User: What surface does this minibinder cover on its target, a GIY-YIG nuclease family protein from an unclassified Pseudarthrobacter?

Target: MADLPYSALLTRRIPVAARHLLPQTAGTYAWWLPSDTSEPATNPDGPSGRPLYVGAAANIAAAVTADALGLRDNPLRLGLANLMSEDIGLRPRTDAPRRPLNLGERQRLDHWISMNLLVSWSELPHPAYHDALVRALDPQLTP

Starting binder: NLPDYTGYPAAKKEILVTKIVNDFFDEKGEANDIPDKDFAKLLNDIQEQFGMSLDEVFMVIKKVVEEREAQ

The two are predicted to dock like this:
Amino acid sequence: MADLPYSALLTRRIPVAARHLLPQTAGTYAWWLPSDTSEPATNPDGPSGRPLYVGAAANIAAAVTADALGLRDNPLRLGLANLMSEDIGLRPRTDAPRRPLNLGERQRLDHWISMNLLVSWSELPHPAYHDALVRALDPQLTP
Amino acid sequence: NLPDYTGYPAAKKEILVTKIVNDFFDEKGEANDIPDKDFAKLLNDIQEQFGMSLDEVFMVIKKVVEEREAQ
Repeated sequence: MADLPYSALLTRRIPVAARHLLPQTAGTYAWWLPSDTSEPATNPDGPSGRPLYVGAAANIAAAVTADALGLRDNPLRLGLANLMSEDIGLRPRTDAPRRPLNLGERQRLDHWISMNLLVSWSELPHPAYHDALVRALDPQLTP
Repeated sequence: NLPDYTGYPAAKKEILVTKIVNDFFDEKGEANDIPDKDFAKLLNDIQEQFGMSLDEVFMVIKKVVEEREAQ
């Protein structure tokens, strides 16, 4: 018997560099920071249990790829820059969280995402369930 | 039935895909405004017609987006 309808979304996390493994099908996906070895991956109350971002798409692989390449605005990239500015090596953003990234900063962010983030997906929750998933998972980077 | 360009040289594929993507953006609007279903169909059609991986298609799309932003 399957567990929760979104259990794969919580547990099957792959590196962004492995995104060619993502299906080109409709569904939901999530972005994650790497797990701390001391925290369970399925604990929704801990940092390793809260995703950065939850999305829904007609083509999961395409949506993840577009986000990784910075081809559209979404809360993931700017929110990540604000959350992780020091780790990524960006100028401080505390006083200017809406400042656009310049070309060099976008390139640093792109490389950092590719080296550090994980992505997960599930085809079973229909994209129409996106709002319910956001409420349940409370992603760190909400609009 | 979609045209079959899988046998074309890589340079010719890039030229044709560039035109297809530009025509799509000209018709549908900027990337942020395009319905998700329309974009997914575009990607599926290009991959089928040209025998290109999703990453290969996106490398062309990224160039097109960057060129349009520079204008």

Expert: It covers an alanine-rich stretch from target Ala57 to Leu69, the following loop with Leu71, Arg72 and Asp73, and nearby Arg19 and Gln24. All structures and binding outcomes here are computed, not measured.

User: As a first step, do the binder substitutions alanine 31 to leucine, aspartate 36 to glutamate and leucine 54 to glycine improve predicted binding?

Expert: No, they make it far worse, and no reliable complex emerges. Originally, binder Ala31 grazes target Leu71, Asp36 hydrogen-bonds to the target's Ala58 backbone, and Leu54 rests against target Gln24 and Ala61. Glycine removes that side chain and may loosen the helix, but the substitutions' effects can't be separated.

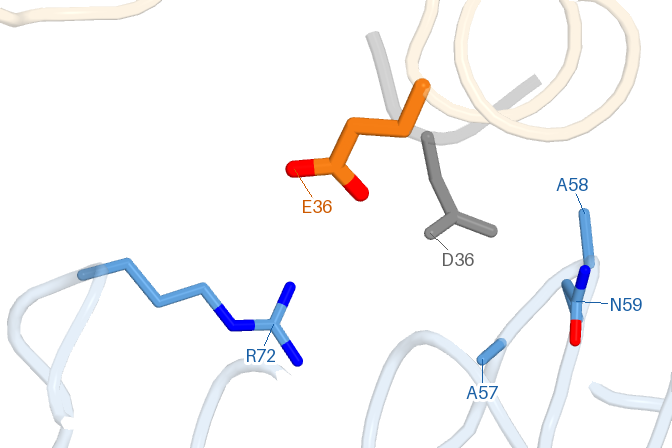
Aspartate 36 to glutamate is overlaid on the earlier pose, with the old side chain gray, the new orange, and target Ala57, Ala58, Asn59 and Arg72 blue. In every panel, a dashed line is a polar contact in that particular model; the text counts only contacts that most of the models share.

User: Is the proline 9 to serine variant a stronger or weaker predicted binder than the start?

Expert: Stronger, so it becomes the working design. Neither residue in this binder loop keeps contact with the target, so the effect is presumably indirect. Binder Leu43 now meets target Ala62, and binder Val65 reaches target Leu71.

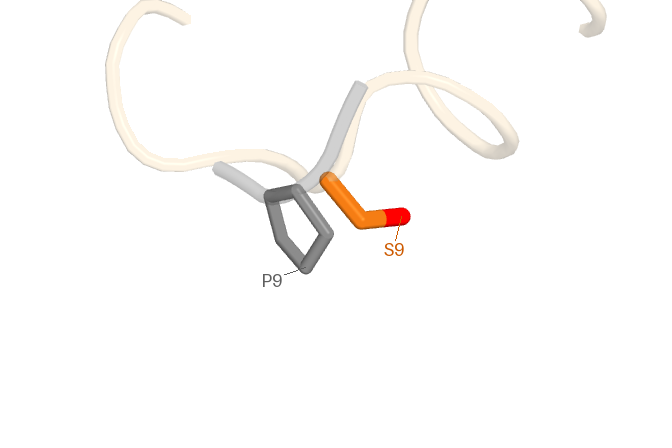
Proline 9 to serine is shown with no target residue close enough to draw.

User: Is leucine 54 to valine predicted to strengthen or weaken binding?

Expert: To weaken it, so leucine stays. Valine still touches target Gln24 and Ala61 and adds Thr65, but binder Asp36 loses its hydrogen bond to target Ala58. The shorter, branched side chain may seat the binder differently.

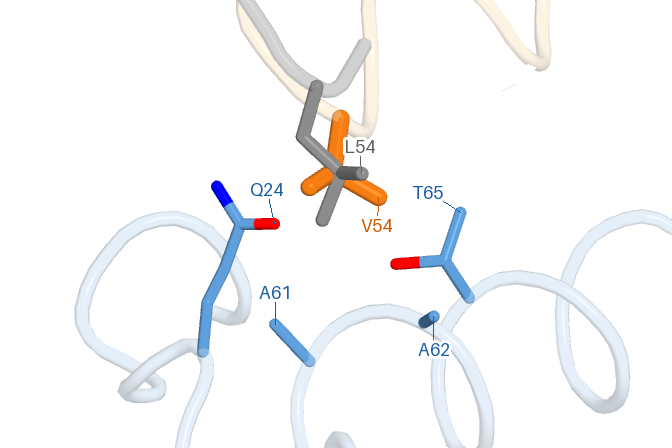
Leucine 54 to valine appears beside target Gln24, Ala61, Ala62 and Thr65.

User: Does phenylalanine 58 to isoleucine improve modelled binding?

Expert: No, it makes it worse and is dropped. From the binder's third helix, the ring spans target Ala62, Thr65, Ala66, Leu69 and Leu71, while isoleucine reaches only Thr65 and Leu69. Binder Lys62 also leaves target Leu71, so the cost may depend on how neighbors adjust.

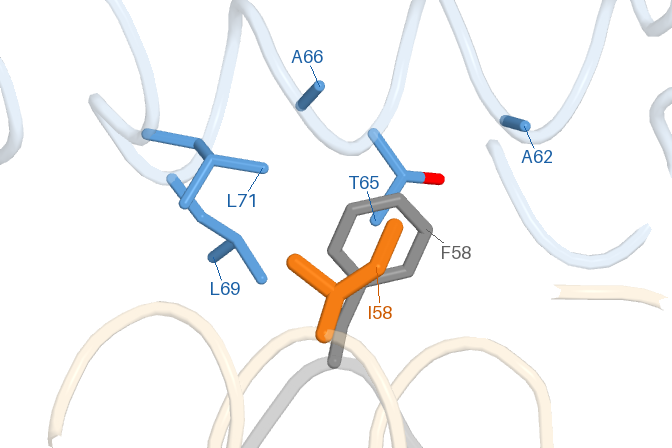
Phenylalanine 58 to isoleucine faces target Ala62, Thr65, Ala66, Leu69 and Leu71.

User: With leucine 43 to isoleucine and isoleucine 61 to leucine, is predicted binding stronger or weaker?

Expert: Stronger, and both join the working design. Binder Ile43, in the second helix, keeps the contact with target Ala62, while Leu61 settles against target Leu71, which isoleucine only brushes. Binder Phe39 also gains target Ala62 and Ala66. A closer hydrophobic fit seems likely, though neither substitution can be credited alone.

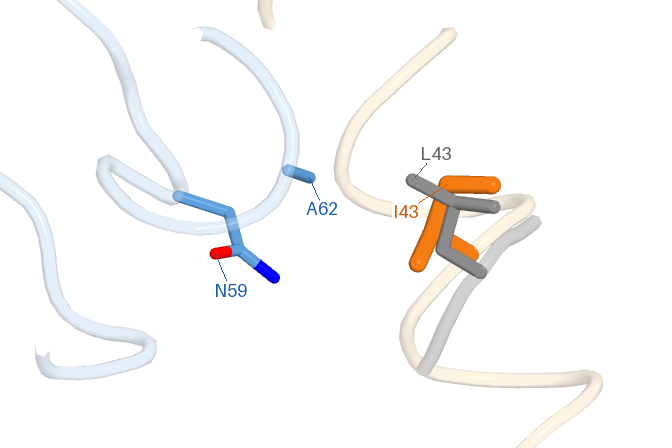
Leucine 43 to isoleucine appears with target Asn59 and Ala62.

User: Are asparagine 44 to tyrosine and glutamine 47 to arginine predicted to strengthen or weaken binding?

Expert: To weaken it greatly, so neither is kept. Binder Asn44 hydrogen-bonds to target Asn59, whereas tyrosine finds no lasting partner. Arginine preserves glutamine's bond to target Gln24 but adds charge. This polar edge may suit compact, neutral amides.

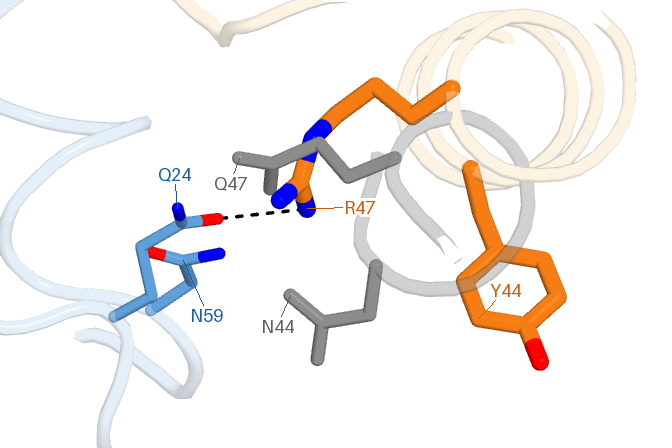
Glutamine 47 to arginine and asparagine 44 to tyrosine appear with target Gln24 and Asn59.

User: Does phenylalanine 39 to tyrosine improve predicted binding?

Expert: No, it makes it much worse, and the working design stands. The ring, on the second helix, trades target Ala62 and Ala66 for Arg72, and binder Asp36 and Ala40 lose their hold on target Ala58. In these surroundings, the added hydroxyl may fit poorly against the nonpolar alanines.

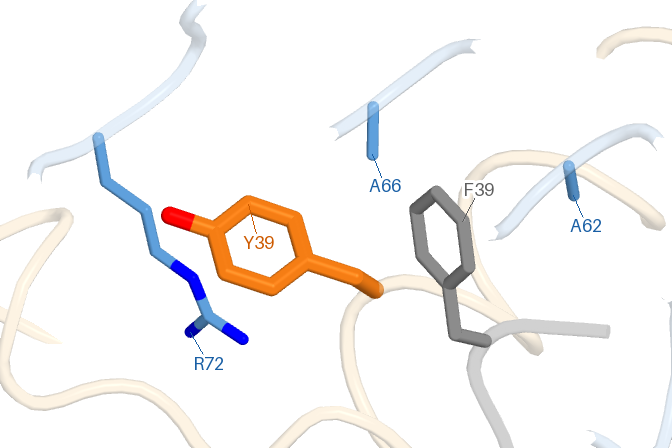
Phenylalanine 39 to tyrosine is drawn with target Ala62, Ala66 and Arg72.

User: Is the variant with asparagine 44 to glutamine and phenylalanine 58 to asparagine a stronger or weaker binder?

Expert: Far weaker in prediction, with no dependable placement, so it is discarded. Glutamine lengthens the side chain that bonds to target Asn59, and asparagine puts a polar group where the ring covers target alanines and leucines. Either could be responsible.

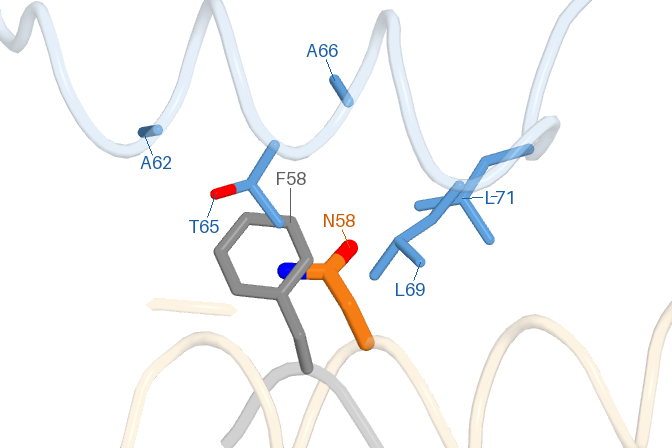
Phenylalanine 58 to asparagine is shown with target Ala62, Thr65, Ala66, Leu69 and Leu71.

User: On the current working design, is leucine 54 to valine predicted to strengthen or weaken binding?

Expert: To weaken it, now sharply, so leucine remains. Valine keeps target Gln24 and Ala61 but exchanges Ala62 for Thr65, and binder Phe39 also loses target Ala62. Leucine's shape probably supports the packing around that alanine.

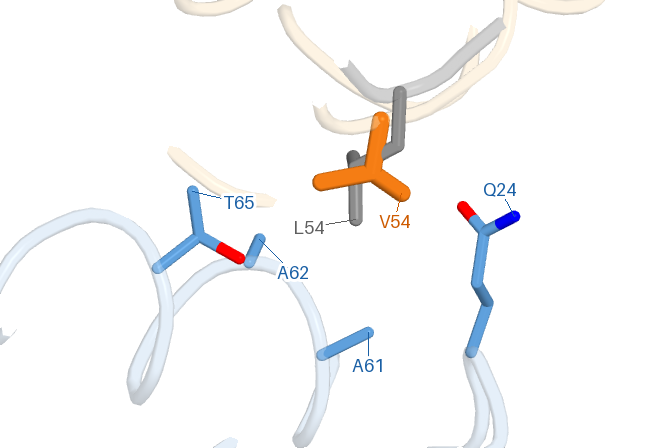
Leucine 54 to valine sits near target Gln24, Ala61, Ala62 and Thr65.

User: Does serine 53 to threonine improve computed binding?

Expert: No, it's roughly neutral, and serine stays. Neither small hydroxyl-bearing residue steadily engages the target from this loop, which plausibly explains the indifference.

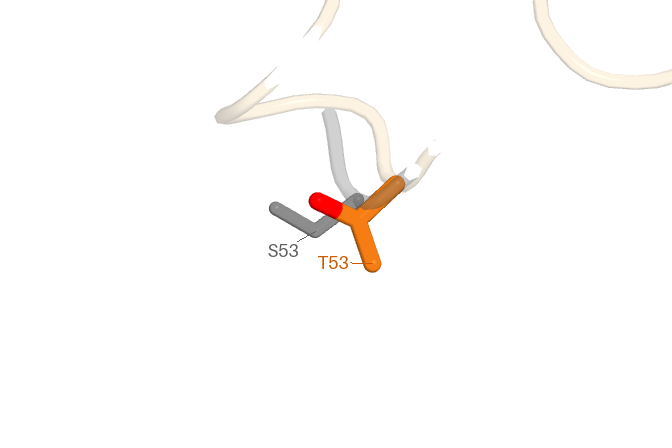
Serine 53 to threonine appears with no target residue in drawing range.

User: Is the glutamine 47 to lysine variant stronger or weaker than the working design?

Expert: It is predicted to bind far more weakly and is set aside. Glutamine hydrogen-bonds to target Gln24, while the lysine variant has no convincing bound arrangement. An amide both donates and accepts hydrogen bonds, whereas charged lysine only donates and is costly to bury, which may matter here.

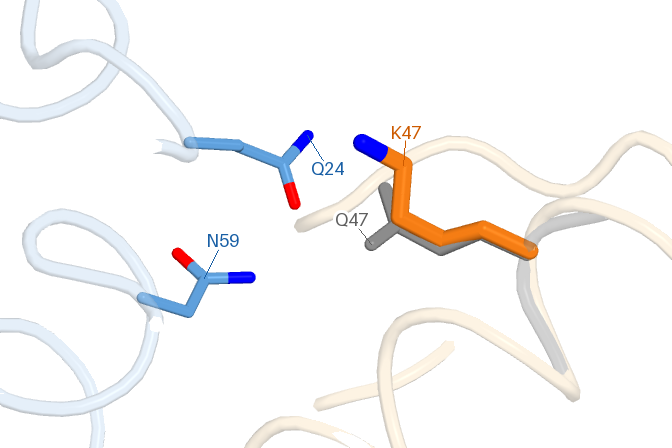
Glutamine 47 to lysine is overlaid on the earlier pose beside target Gln24 and Asn59.

User: Are asparagine 32 to glutamine, isoleucine 43 to tyrosine and leucine 54 to phenylalanine expected to strengthen or weaken binding?

Expert: To weaken it severely. The predicted complex is unreliable, and none is kept. In the working design, Asn32 bonds to the target's Asp73 backbone, and Ile43 and Leu54 converge on target Ala62. Aromatic rings might crowd that spot, but this step doesn't isolate them.

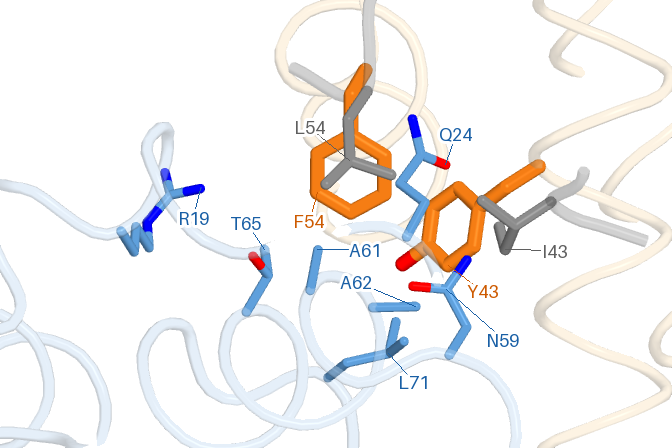
Leucine 54 to phenylalanine and isoleucine 43 to tyrosine appear near target Gln24, Asn59, Ala61 and Ala62.

User: Does phenylalanine 58 to valine improve predicted binding?

Expert: No, it's about level, so the working design is unchanged. Valine retains only target Thr65 and Leu69, while binder Phe39 moves from target Ala62 and Ala66 to Leu71 and Arg72, perhaps compensating. Isoleucine makes the same contacts yet fares worse in an earlier design, so those contacts alone don't explain the outcome.

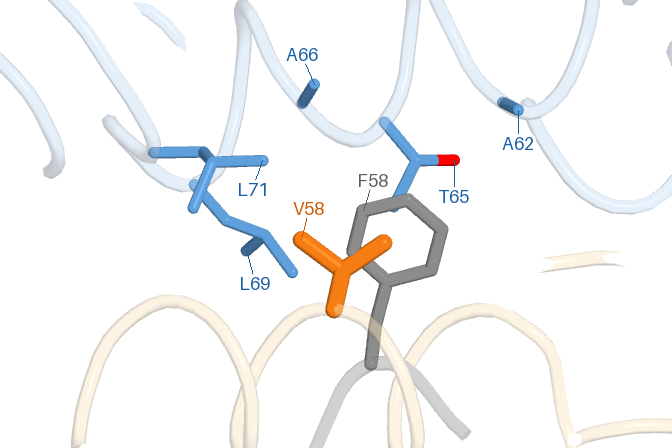
Phenylalanine 58 to valine faces target Ala62, Thr65, Ala66, Leu69 and Leu71.

User: Do lysine 37 to glutamate, asparagine 44 to aspartate and glutamine 47 to histidine give a stronger or weaker predicted binder?

Expert: A much weaker one, without a trustworthy placement, so all are dropped. Binder Lys37 has no regular target partner, but Asn44 and Gln47 bond to target Asn59 and Gln24. Replacing those amides is a plausible cause, though the added negative charge could contribute.

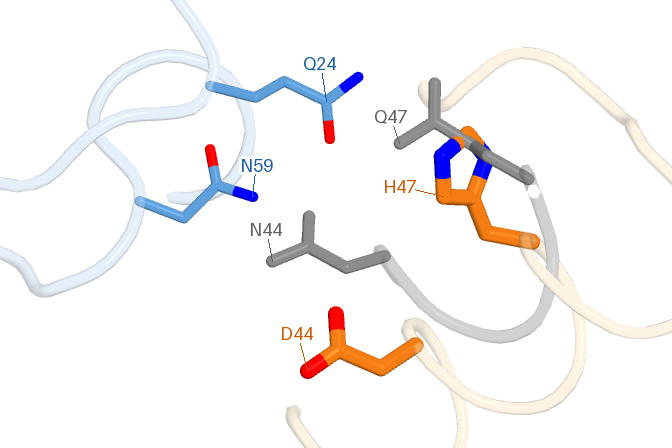
Glutamine 47 to histidine and asparagine 44 to aspartate are drawn with target Gln24 and Asn59.

User: Are aspartate 36 to asparagine and leucine 61 to histidine predicted to strengthen or weaken binding?

Expert: To weaken it greatly, leaving the bound structure uncertain, and neither carries forward. Asparagine removes the charge from the group bonding to the target's Ala58 backbone, and histidine makes a partner of target Leu71 more polar. Both could be costly.

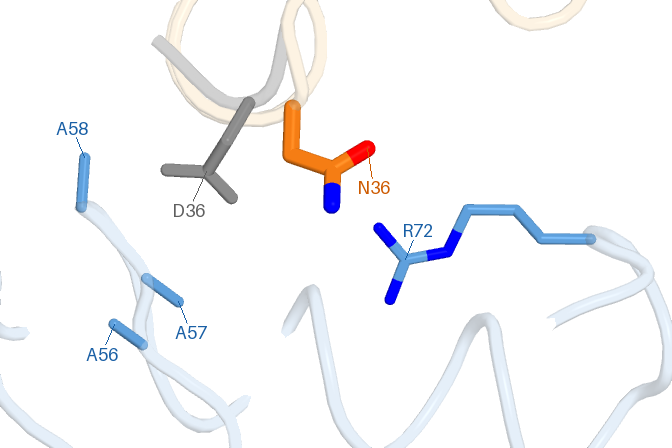
Aspartate 36 to asparagine is overlaid on the earlier pose near target Ala56, Ala57, Ala58 and Arg72.

User: Do aspartate 36 to asparagine, alanine 40 to histidine and leucine 54 to isoleucine improve modelled binding?

Expert: No, they make it far worse and are discarded. The binder shifts: Asn36 bonds to target Arg72 instead of Ala58, and His40 loses alanine's contact with target Ala58. Ile54 keeps leucine's partners and adds target Thr65, but binder Phe39 and Ile43 leave target Ala62. The second helix seems to be unseated.

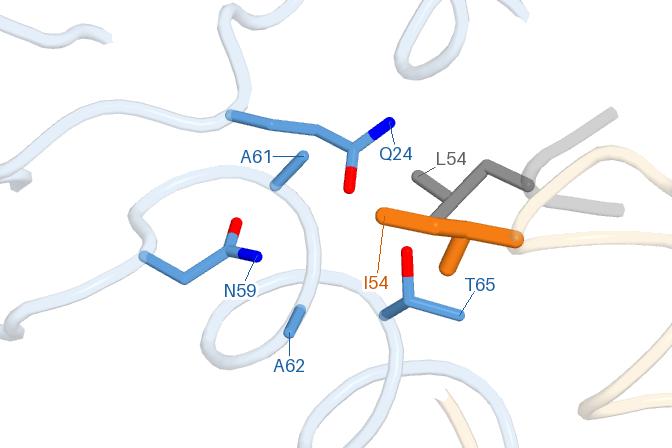
Leucine 54 to isoleucine appears with target Gln24, Asn59, Ala61, Ala62 and Thr65.

User: With alanine 31 to proline, asparagine 32 to histidine and isoleucine 43 to leucine, is expected binding stronger or weaker?

Expert: Far weaker, so the working design holds. Proline loses alanine's faint touch on target Leu71 and Arg72. Histidine bonds to target Asp73 backbone to backbone but gives up asparagine's contact with Arg72, while leucine still meets target Ala62. The binder's loop may fit less well, though reversing the earlier substitution could also matter.

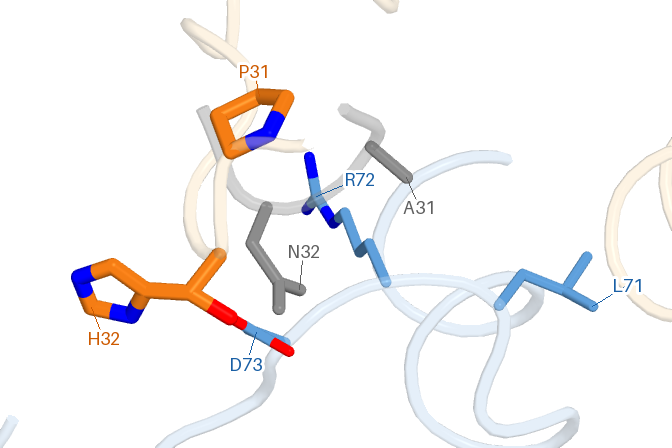
Asparagine 32 to histidine and alanine 31 to proline appear beside target Leu71, Arg72 and Asp73.

User: Are threonine 6 to arginine, phenylalanine 39 to tyrosine and phenylalanine 58 to valine predicted to strengthen or weaken binding?

Expert: To strengthen it, and all are kept. Binder Tyr39 leaves target Ala62 and Ala66 for Leu71 and Arg72, and binder Val58 retains target Thr65 and Leu69. Binder Met59 gains target Leu69, and Asp55 forms a salt bridge with target Arg19. Alone, the tyrosine is very harmful and the valine neutral, so valine may make room for the repositioned ring. Binder position 6 has no steady target contact either way, but an arginine contribution can't be excluded.

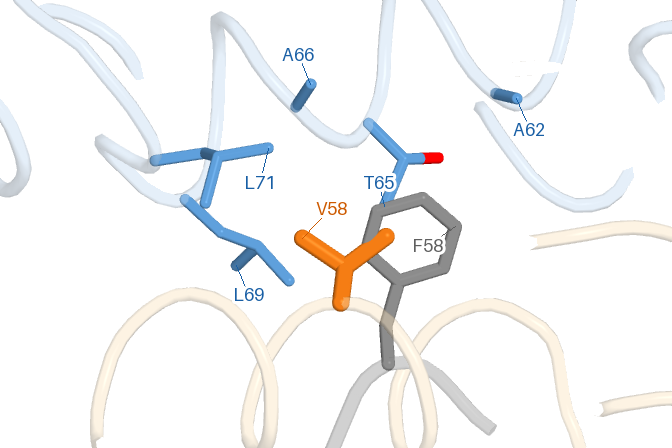
Phenylalanine 58 to valine is drawn with target Ala62, Thr65, Ala66, Leu69 and Leu71.

User: Which design is best overall?

Expert: This last one, which has a confidently modelled interface and is predicted to bind far better than the start. It carries Arg6, Ser9, Tyr39, Ile43, Val58 and Leu61.

Final binder: NLPDYRGYSAAKKEILVTKIVNDFFDEKGEANDIPDKDYAKLINDIQEQFGMSLDEVVMVLKKVVEEREAQ

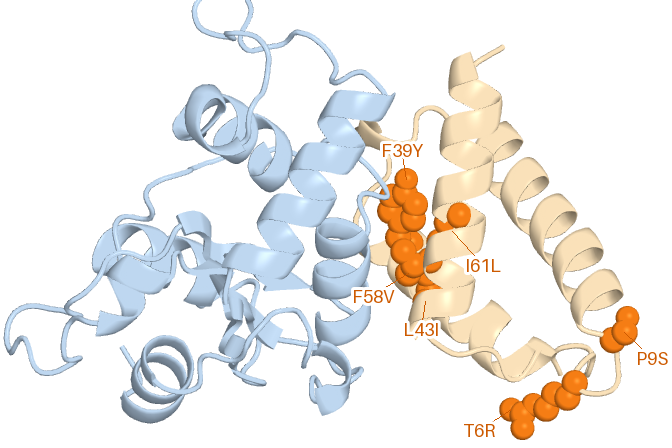
The final complex shows the target in pale blue and the binder in pale orange, with side chains that differ from the start as orange spheres.

User: What does this target want from a binder?

Expert: The predictions favor a fitted hydrophobic center: binder Ile43 and Leu54 around target Ala62, Val58 and Met59 on target Leu69, and Tyr39 and Leu61 on target Leu71. Around it they favor hydrogen bonds, from binder Asn32 and Asp36 to the target's Asp73 and Ala58 backbones, and from the binder's Asn44 and Gln47 amides to target Asn59 and Gln24. Binder Asp55, Lys62 and Glu69 pair with the opposite charges of target Arg19, Asp110 and Arg106, though no step tests them directly.

In the binder, the predictions disfavor valine at 54, lysine at 47, and tyrosine at 39 introduced alone beside Phe58. Less certainly, since the evidence comes from combined substitutions, they disfavor polar residues at 58 and 61, bulky rings at 40 and 43, and replacing Asn32, Asp36 or Asn44.